# Fitting an antibody to the THUMP domain of a tRNA sulfurtransferase

This site asks a binder to cover nonpolar helical surface while satisfying the acids, bases and exposed backbone beside it. Burying a greasy patch releases water, but burying a charge without a partner is costly. The target is the THUMP domain of tRNA sulfurtransferase from Salmonella heidelberg, and the binder is an antibody Fv.

Target sequence: LAIRDALTRIPGIHHILEVEDVPFTDMHDIFEKALAQYREQLEGKTFCVRVKRRGKHEFSSIEVERYVGGGLNQHIESARVKLTNPDVTVHLEVEDDRLLLIKGR

Starting design: VH: QVQLVQSGAEVKKPGSSVKVSCKASGYSFSTLFFHWVRQAPGQGLEWMGEILPIFGMLDYNQRFKGRVTITADESTSTAYMELSSLRSEDTAVYYCARGRSTNLFYMDIWGQGTLVTVSS VL: DIVMTQTPLSLSVTPGQPASISCRSSQSLVDDNGDTYLHWYLQKPGQSPQLLIYEASDRLSGVPDRFSGSGSGTDFTLKISRVEAEDVGVYYCMQFLQRPLTFGQGTKLEIK

The predicted pose of the binder on its target:
Amino acid sequence: LAIRDALTRIPGIHHILEVEDVPFTDMHDIFEKALAQYREQLEGKTFCVRVKRRGKHEFSSIEVERYVGGGLNQHIESARVKLTNPDVTVHLEVEDDRLLLIKGR
Amino acid sequence: QVQLVQSGAEVKKPGSSVKVSCKASGYSFSTLFFHWVRQAPGQGLEWMGEILPIFGMLDYNQRFKGRVTITADESTSTAYMELSSLRSEDTAVYYCARGRSTNLFYMDIWGQGTLVTVSS
Amino acid sequence: DIVMTQTPLSLSVTPGQPASISCRSSQSLVDDNGDTYLHWYLQKPGQSPQLLIYEASDRLSGVPDRFSGSGSGTDFTLKISRVEAEDVGVYYCMQFLQRPLTFGQGTKLEIK
Repeated sequence: LAIRDALTRIPGIHHILEVEDVPFTDMHDIFEKALAQYREQLEGKTFCVRVKRRGKHEFSSIEVERYVGGGLNQHIESARVKLTNPDVTVHLEVEDDRLLLIKGR
Repeated sequence: QVQLVQSGAEVKKPGSSVKVSCKASGYSFSTLFFHWVRQAPGQGLEWMGEILPIFGMLDYNQRFKGRVTITADESTSTAYMELSSLRSEDTAVYYCARGRSTNLFYMDIWGQGTLVTVSS
Repeated sequence: DIVMTQTPLSLSVTPGQPASISCRSSQSLVDDNGDTYLHWYLQKPGQSPQLLIYEASDRLSGVPDRFSGSGSGTDFTLKISRVEAEDVGVYYCMQFLQRPLTFGQGTKLEIK
């Protein structure tokens, strides 16, 4: 957050993404953290989950996308999964044992 | 140690149904995908469908056109596959499979297989 | 459905000699992140399938290093640098990019 303020003073920078870097233990923990972060933003919206992985894991990005997407769809009754042109894209980055939650603007 | 133990072999008449069970031992049942794969005698592997028990997420191979029902019972750590309107071509070994841990989602733990024989 | 085509369907190999199995998909198995959605399985006689190689090239723990996987896009290869008697069985490639999950027809490996 402090980095955000400094970067907005540099000419040519238009947008700064807010992120949270948190540990995770397993796929379900990734889902719970995403639910906490995105519940309000997804109310009444269509969405998809996009995952970028860095590091070595014994799961793929698509499996995280399916798990988290399925869980968000179940727990946010007014939200609906839409894979093309959704209202909201839930961006997750998984690096080693860390999860980056990329907030919307 | 994760194991998948399936119900025993069955002999069925055409037109009937079969329900195969797959009991998971060890830890965590609900947070992993369970897959069903069959293999006719002398043939290759054919994916039938999957369930993620915690969210009730299902996906079926449409080649079975609604003849397959996959369920899970979290209280007994058991997944089920039911195949209806059986025909002789459904004679096969039926496998369940899942990942070995909550952080490994690939089908690397397989049950021993259940032979279902459909004969008149 | 993504069609997986294996060649050859049968191999007979003298012990100690190399073996190579090809798997071709009807569409790319690589996603926007560069992840590859292809596994290799071995089914030994009378046994359930076992995972050997995940994501085209990564050996599962405990798999001997004489097994290697390679390829990208639509063309994939499993190689055994020196075939041993315990390698006998049917090898399957499988894609997990899309549902339904689909397997190749299998390649039966036998010892001469």

All structures and changes in binding here are computed predictions, unconfirmed by measurement. Numbering is sequential along each chain. Binder residues are marked heavy or light, and unmarked residues belong to the target. Each variant is compared with the baseline, the best design so far, and its swaps are carried forward only where stated.

## The light-chain contacts and the heavy-chain aromatics

Should the variant with light D35T and light R99Y bind worse than the baseline?

Result: Yes, it is predicted to bind far worse. In CDR-L1, light D35 forms a salt bridge with R53 and a hydrogen bond to S61, while light R99 in CDR-L3 lies against the like-charged R66. The variant cannot be placed reliably. Losing the salt bridge may outweigh any relief from repulsion.

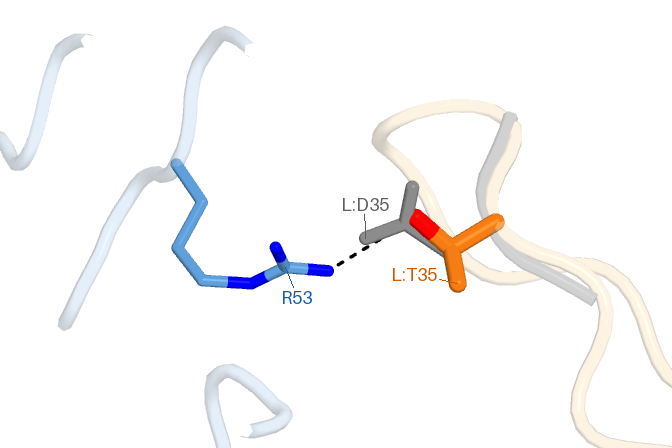
Light D35T near R53, with the old side chain gray, the new one orange and target residues blue. Only one of the repeated predictions is pictured each time, with dashes for its possible hydrogen bonds; the description keeps to bonds found in a majority of the models.

Is binding impaired by heavy F55W with light E55Y?

Result: No, predicted binding is preserved. Heavy F55 in CDR-H2 sits in a helical patch formed by H28, F31, Y67, G70, G71, Q74 and H75. Tryptophan keeps most of that packing and hydrogen-bonds to the Y67 backbone. In CDR-L2, light Y55 trades a salt bridge with R53 for packing against F59 and S60 and hydrogen bonds to E63 and the S60 backbone.

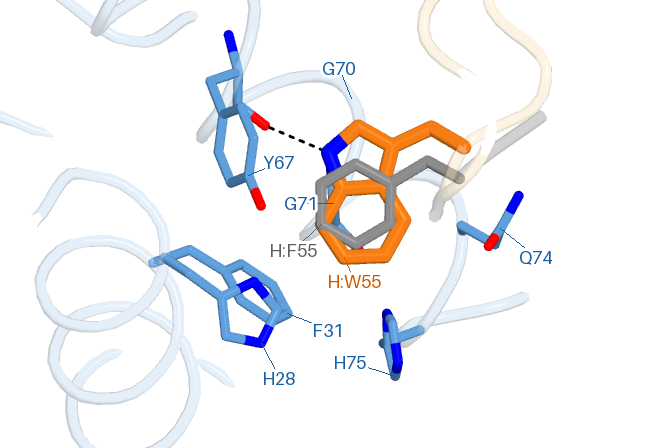
Heavy F55W among H28, F31, Y67 and H75.

Is heavy T102D with heavy F105L an upgrade over the baseline?

Result: No, it is a predicted downgrade. In CDR-H3, heavy F105 rests against M27, E63 and Y67, whereas leucine lies along E58, F59 and S60. Heavy T102 only grazes the target, and aspartate there brings a negative charge close to E58. Either the altered packing or the repulsion could be responsible.

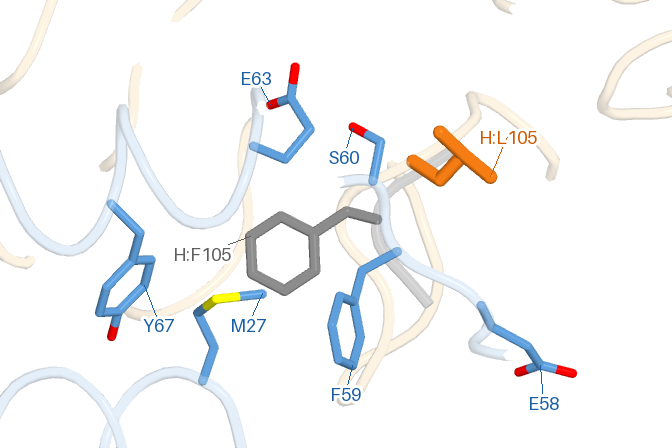
Heavy F105L with M27, E58, F59, S60, E63 and Y67.

Is the variant with heavy M57E and light D35Q worse at binding than the baseline?

Result: Yes, it is computed to be far worse. Heavy M57 in CDR-H2 covers G70, where a charged glutamate may be unwelcome. The light-chain glutamine lacks the charge that pairs with R53. No dependable pose emerges, so both explanations rest on the old contacts.

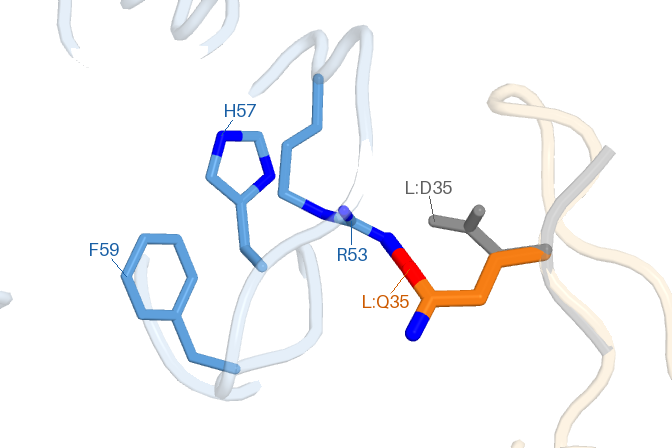
Light D35Q near R53, H57 and F59, with the old binder overlaid on the new pose.

Is binding worse or better with heavy M57Q and heavy F105V?

Result: Worse, by prediction. Glutamine hydrogen-bonds to the G70 backbone, but valine makes no lasting contact, probably because it cannot reach as far as the phenyl ring. The binder shifts, and light-chain hydrogen bonds to V51 and S61 are lost.

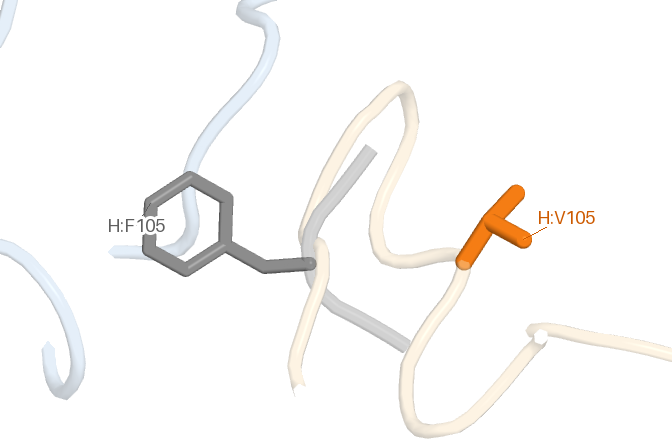
Heavy F105V, with no target residue close enough to draw.

## The CDR-L1 edge and the heavy-chain loops

Should heavy L104K with light N33K bind worse than the baseline?

Result: No, it is expected to bind about the same. Heavy K104 stays against E58 and adds hydrogen bonds with H57 and E63. Light K33 keeps the bond to the V51 backbone and gains a salt bridge with E65. The additions may be offset by packing lost elsewhere, at H28 and S60, or by the cost of stripping water from lysine.

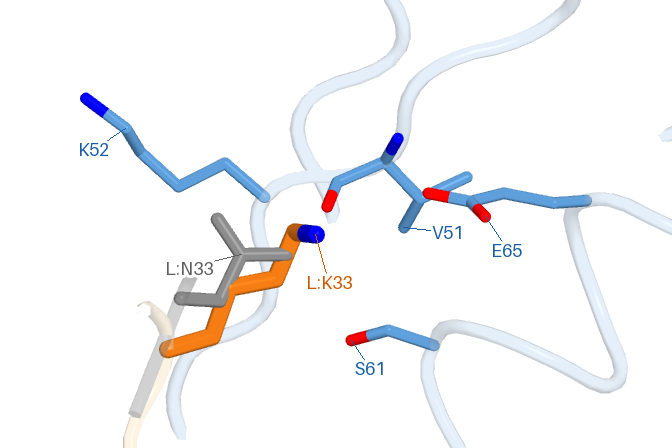
Light N33K with V51, K52, S61 and E65.

Is binding impaired by heavy T31F, heavy L104H, heavy F105L and light F96S together?

Result: Yes, it is modelled as severely impaired. Heavy F31 in CDR-H1 keeps the threonine's contact with H28 but loses Y67, as does heavy L105. Heavy H104 leaves E58 for M27 and E63, and light S96 gives up a faint contact. CDR-L1 also loses hydrogen bonds. Uncovering Y67 may contribute, but no swap can be singled out.

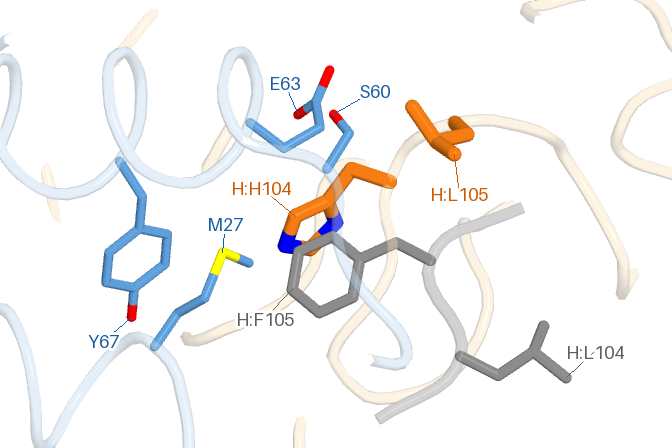
Heavy F105L and heavy L104H near M27, S60, E63 and Y67.

Is heavy L52Y with light N33W an upgrade over the baseline?

Result: No, the prediction is a steep downgrade. Heavy L52 leans on Y67, and light N33 bonds to the backbone of V51 in a strand. Both become bulky aromatics, and the complex has no trustworthy pose. Since a flexible lysine is tolerated in place of light N33, rigid bulk is a plausible problem.

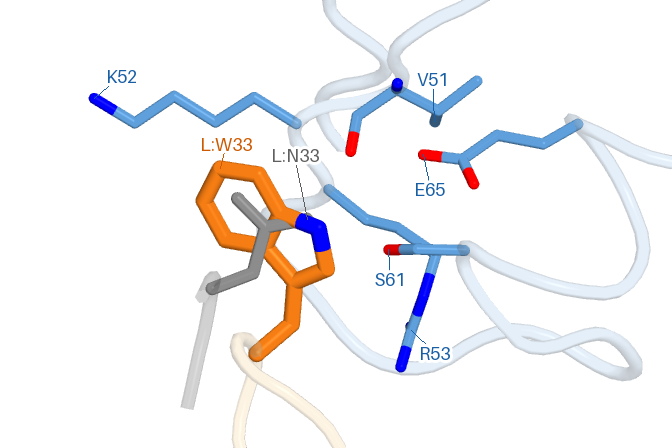
Light N33W beside V51, K52, R53, S61 and E65.

Is the variant with heavy F55H and heavy Y106K worse at binding than the baseline?

Result: Yes, it is predicted to be much worse. Histidine offers the helical patch a smaller, more polar ring than phenylalanine or tryptophan. Lysine replaces a CDR-H3 tyrosine that lies on E58 and F59 and bonds to the S60 backbone. Lost aromatic packing is a likely cause, although the new pose is too uncertain to read.

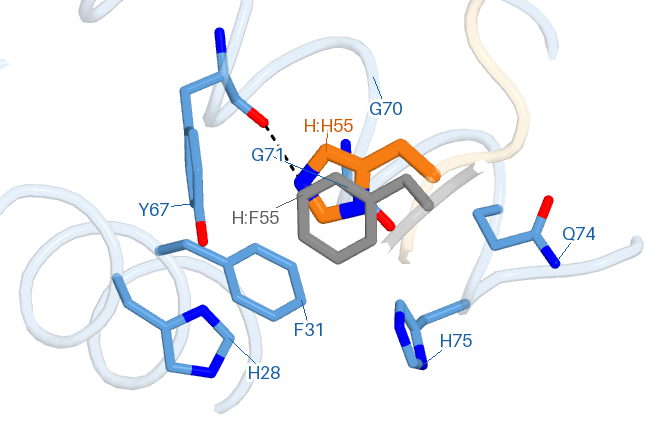
Heavy F55H among H28, F31, Y67 and H75.

Is binding worse or better with heavy F55W and heavy F105Y?

Result: Worse, as modelled. Tryptophan sits as it does in the earlier, neutral variant, so suspicion falls on heavy Y105. It hydrogen-bonds to R66 but leaves M27 and Y67, suggesting that the hydroxyl's need for a partner redirects the ring.

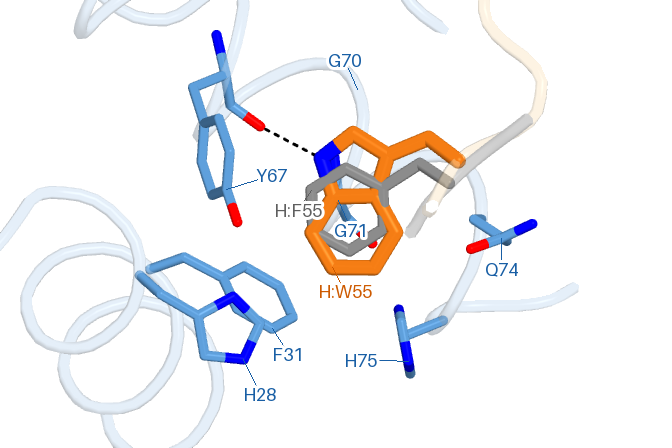
Heavy F55W with Y67, G70, G71, Q74 and H75.

## CDR-H3 and the charges around it

Should heavy T102I with heavy F105P bind worse than the baseline?

Result: No, it is predicted to bind better. Where threonine only brushes D26 and M27, isoleucine packs against both and reaches H28 and Y67. Proline keeps contact with M27 and E63 and adds F59, while heavy N103 gains a backbone-to-backbone hydrogen bond with F59. Isoleucine may take over covering Y67 as proline stiffens the loop. Both swaps join the baseline.

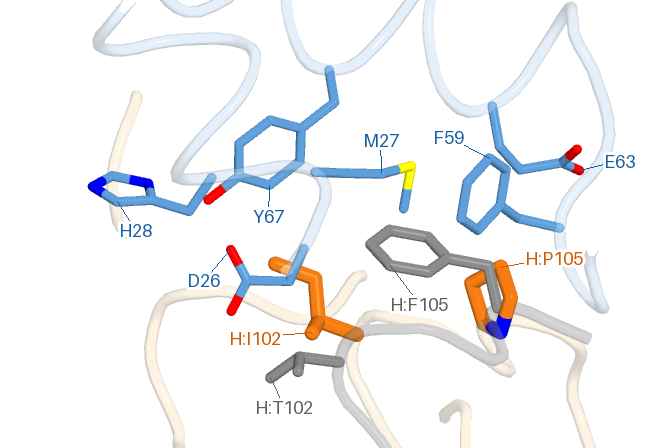
Heavy F105P and heavy T102I with D26, M27, H28, F59, E63 and Y67.

Is binding impaired by heavy T31F, heavy E50Q, heavy M57D and light Y37W together?

Result: Yes, predicted binding is greatly impaired. Heavy T31 hardly meets the target in this baseline, but heavy E50 forms a salt bridge with R66 and heavy M57 lies against it. Light Y37 covers S60 and I62 and bonds to the I62 backbone. With no credible pose, the lost charge pair and the larger light-chain ring remain only suspects.

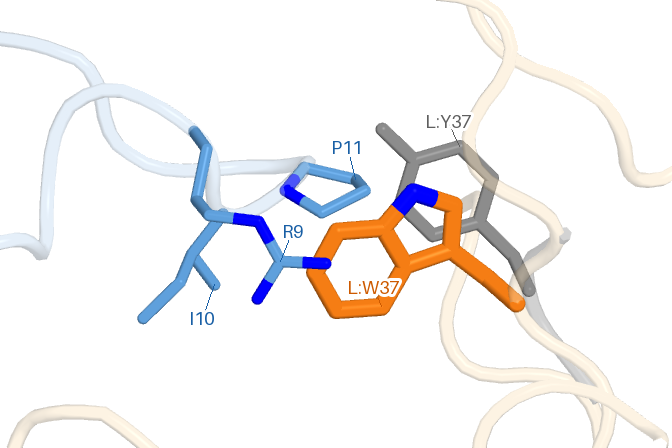
Light Y37W near R9, I10 and P11, with the old binder overlaid on the new pose.

Is heavy P105V with light D58Y an upgrade over the baseline?

Result: No, it is a computed downgrade. Of proline's contacts, valine keeps only E63, and heavy N103 loses its bonds to the T25 and F59 backbones, consistent with proline shaping the loop. In CDR-L2, light Y58 touches K56 but cannot reproduce the aspartate's salt bridge.

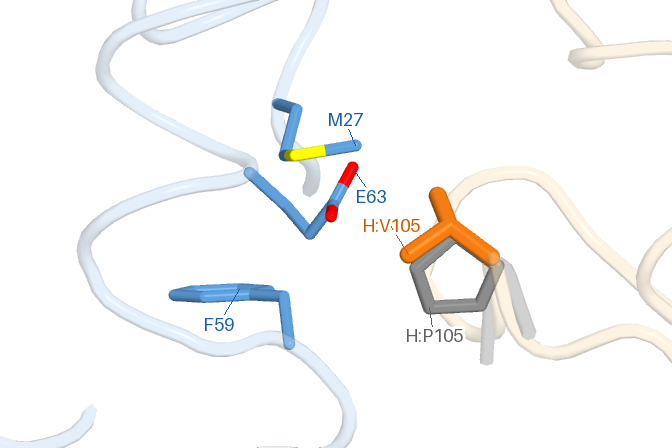
Heavy P105V with M27, F59 and E63.

Is the variant with light D35Q and light R99W worse at binding than the baseline?

Result: Yes, it is expected to be far worse. Glutamine reduces the R53 salt bridge to a hydrogen bond and lets go of S61. Tryptophan removes the like charge beside R66 and adds packing on I62, yet heavy N103 loses its hold on F59. As before, a short acidic side chain appears to suit R53 and S61.

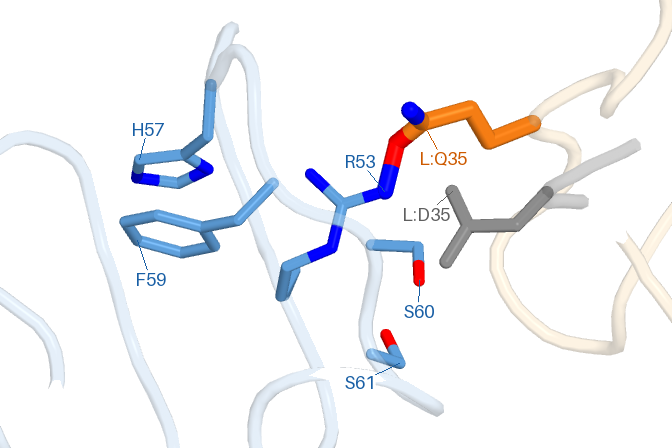
Light D35Q with R53, H57, F59, S60 and S61.

## CDR-H1 and its neighbours

Is binding worse or better with heavy T31R and heavy I102V?

Result: Neither; the prediction is about unchanged. Arginine settles against H28, which threonine only skims, while the smaller valine keeps D26 and Y67 but releases M27 and H28. A gain and a loss may be cancelling.

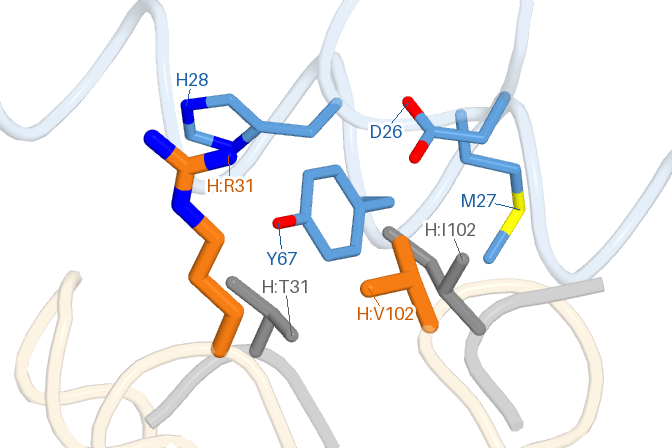
Heavy I102V and heavy T31R with D26, M27, H28 and Y67.

Should heavy T31R with light F96T bind worse than the baseline?

Result: No, it is expected to bind better. With heavy I102 retained, arginine both packs against H28 and hydrogen-bonds to it. Light T96 gives up the phenylalanine's packing on I62 and E63, and heavy P105 loses M27 and F59, so the contacts explain the gain only in part. Both swaps join the baseline.

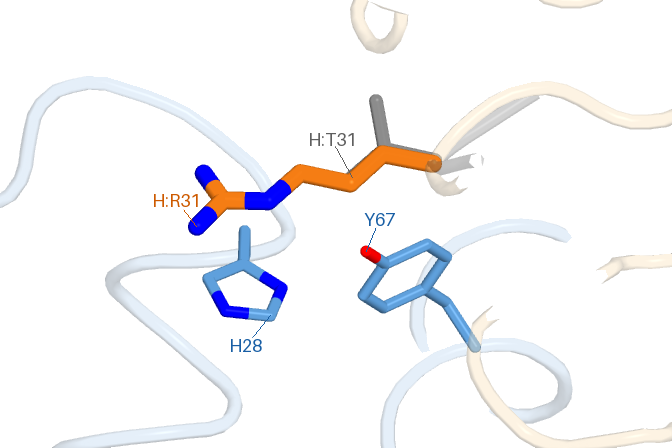
Heavy T31R beside H28 and Y67.

## Around the target loop at E58 and F59

Is binding impaired by heavy F34H, heavy P53L, heavy L104F and light L97F together?

Result: No, it is modelled as preserved. Neither heavy F34H nor heavy P53L involves a steady target contact, before or after. Heavy F104 and light F97 rest on E58 and I62 respectively, as the leucines do, so the larger rings find no new partners.

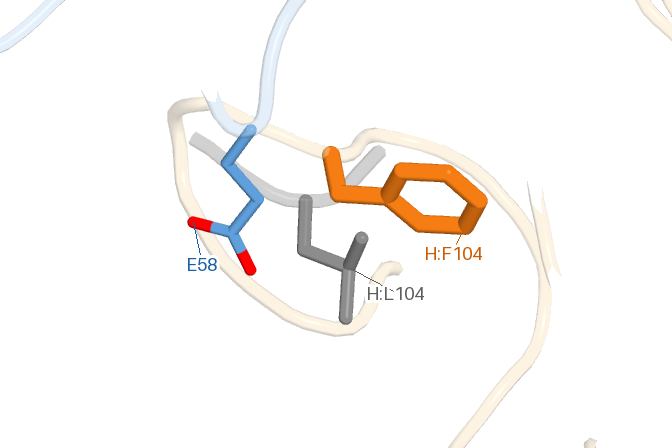
Heavy L104F beside E58.

Are heavy P53L, heavy L104F, heavy D108S and light L97F an upgrade over the baseline?

Result: Yes, a slight predicted upgrade. The rings again meet E58 and I62, and heavy Y106 gains a hydrogen bond to S60. This variant differs from the previous one by keeping heavy F34 and adding heavy D108S. Neither position holds the target, so direct contacts do not explain the difference. All four swaps join the baseline.

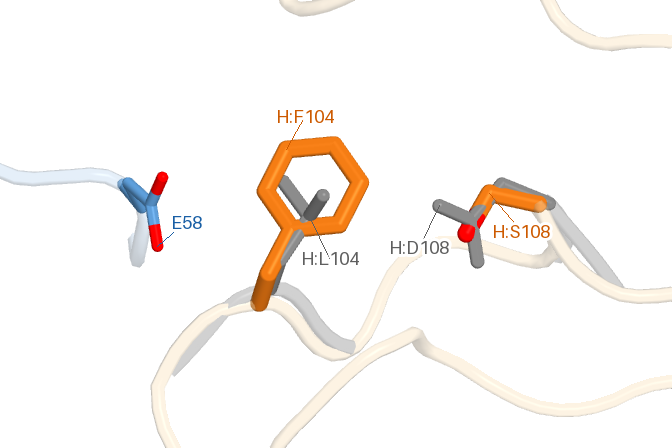
Heavy L104F and heavy D108S, with E58 drawn.

Is the variant with heavy F55Q and heavy N103F worse at binding than the baseline?

Result: Yes, it is predicted to be far worse. Glutamine takes the aromatic ring out of the helical patch. Phenylalanine may crowd the spot where heavy N103 fits against D26 and bonds to the M27 and F59 backbones. The variant has no reliable pose from which to check either idea.

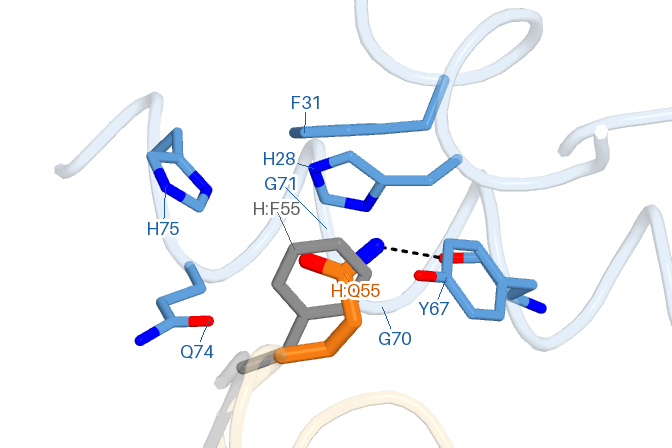
Heavy F55Q among H28, F31, Y67 and H75.

## The whole interface

The best design carries heavy T31R, heavy P53L, heavy T102I, heavy L104F, heavy F105P, heavy D108S, light F96T and light L97F. It is predicted to bind far better than the start, and its interface is modelled with confidence.

Final design: VH: QVQLVQSGAEVKKPGSSVKVSCKASGYSFSRLFFHWVRQAPGQGLEWMGEILLIFGMLDYNQRFKGRVTITADESTSTAYMELSSLRSEDTAVYYCARGRSINFPYMSIWGQGTLVTVSS VL: DIVMTQTPLSLSVTPGQPASISCRSSQSLVDDNGDTYLHWYLQKPGQSPQLLIYEASDRLSGVPDRFSGSGSGTDFTLKISRVEAEDVGVYYCMQTFQRPLTFGQGTKLEIK

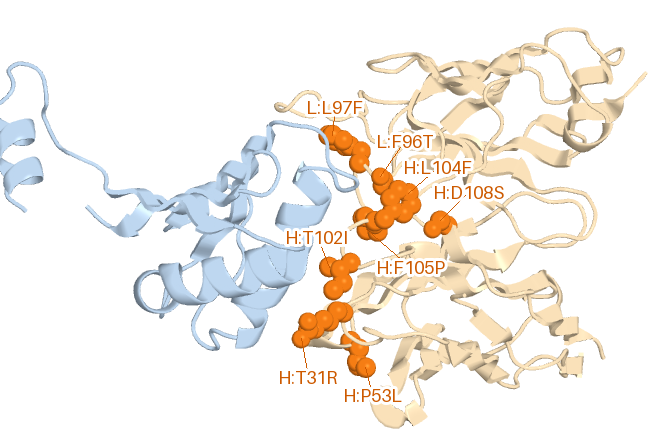
The final complex, with the target pale blue, the binder pale orange and side chains that differ from the start as orange spheres.

Because swaps always come in groups, lessons about single positions are inferences. On the helices, the predictions favor a large, mostly nonpolar aromatic at heavy 55, with leucine at heavy 52 against Y67 and arginine at heavy 31 against H28. In CDR-H3 they favor isoleucine at heavy 102 paired with proline at heavy 105, a compact heavy N103 matching the target's backbone, and heavy Y106 beside S60. Around this core they favor acids facing the target's bases: light D35 at R53, heavy E50 and heavy D59 at R66, and light D58 at K56. Light Y37 completes the cover over S60 and I62.

The predictions disfavor variants that neutralize light D35, put histidine or glutamine at heavy 55, place leucine, valine or tyrosine at heavy 105, or replace the backbone-binding asparagines with bulky rings. Heavy 104 is more forgiving, but added contacts alone do not ensure better predicted binding.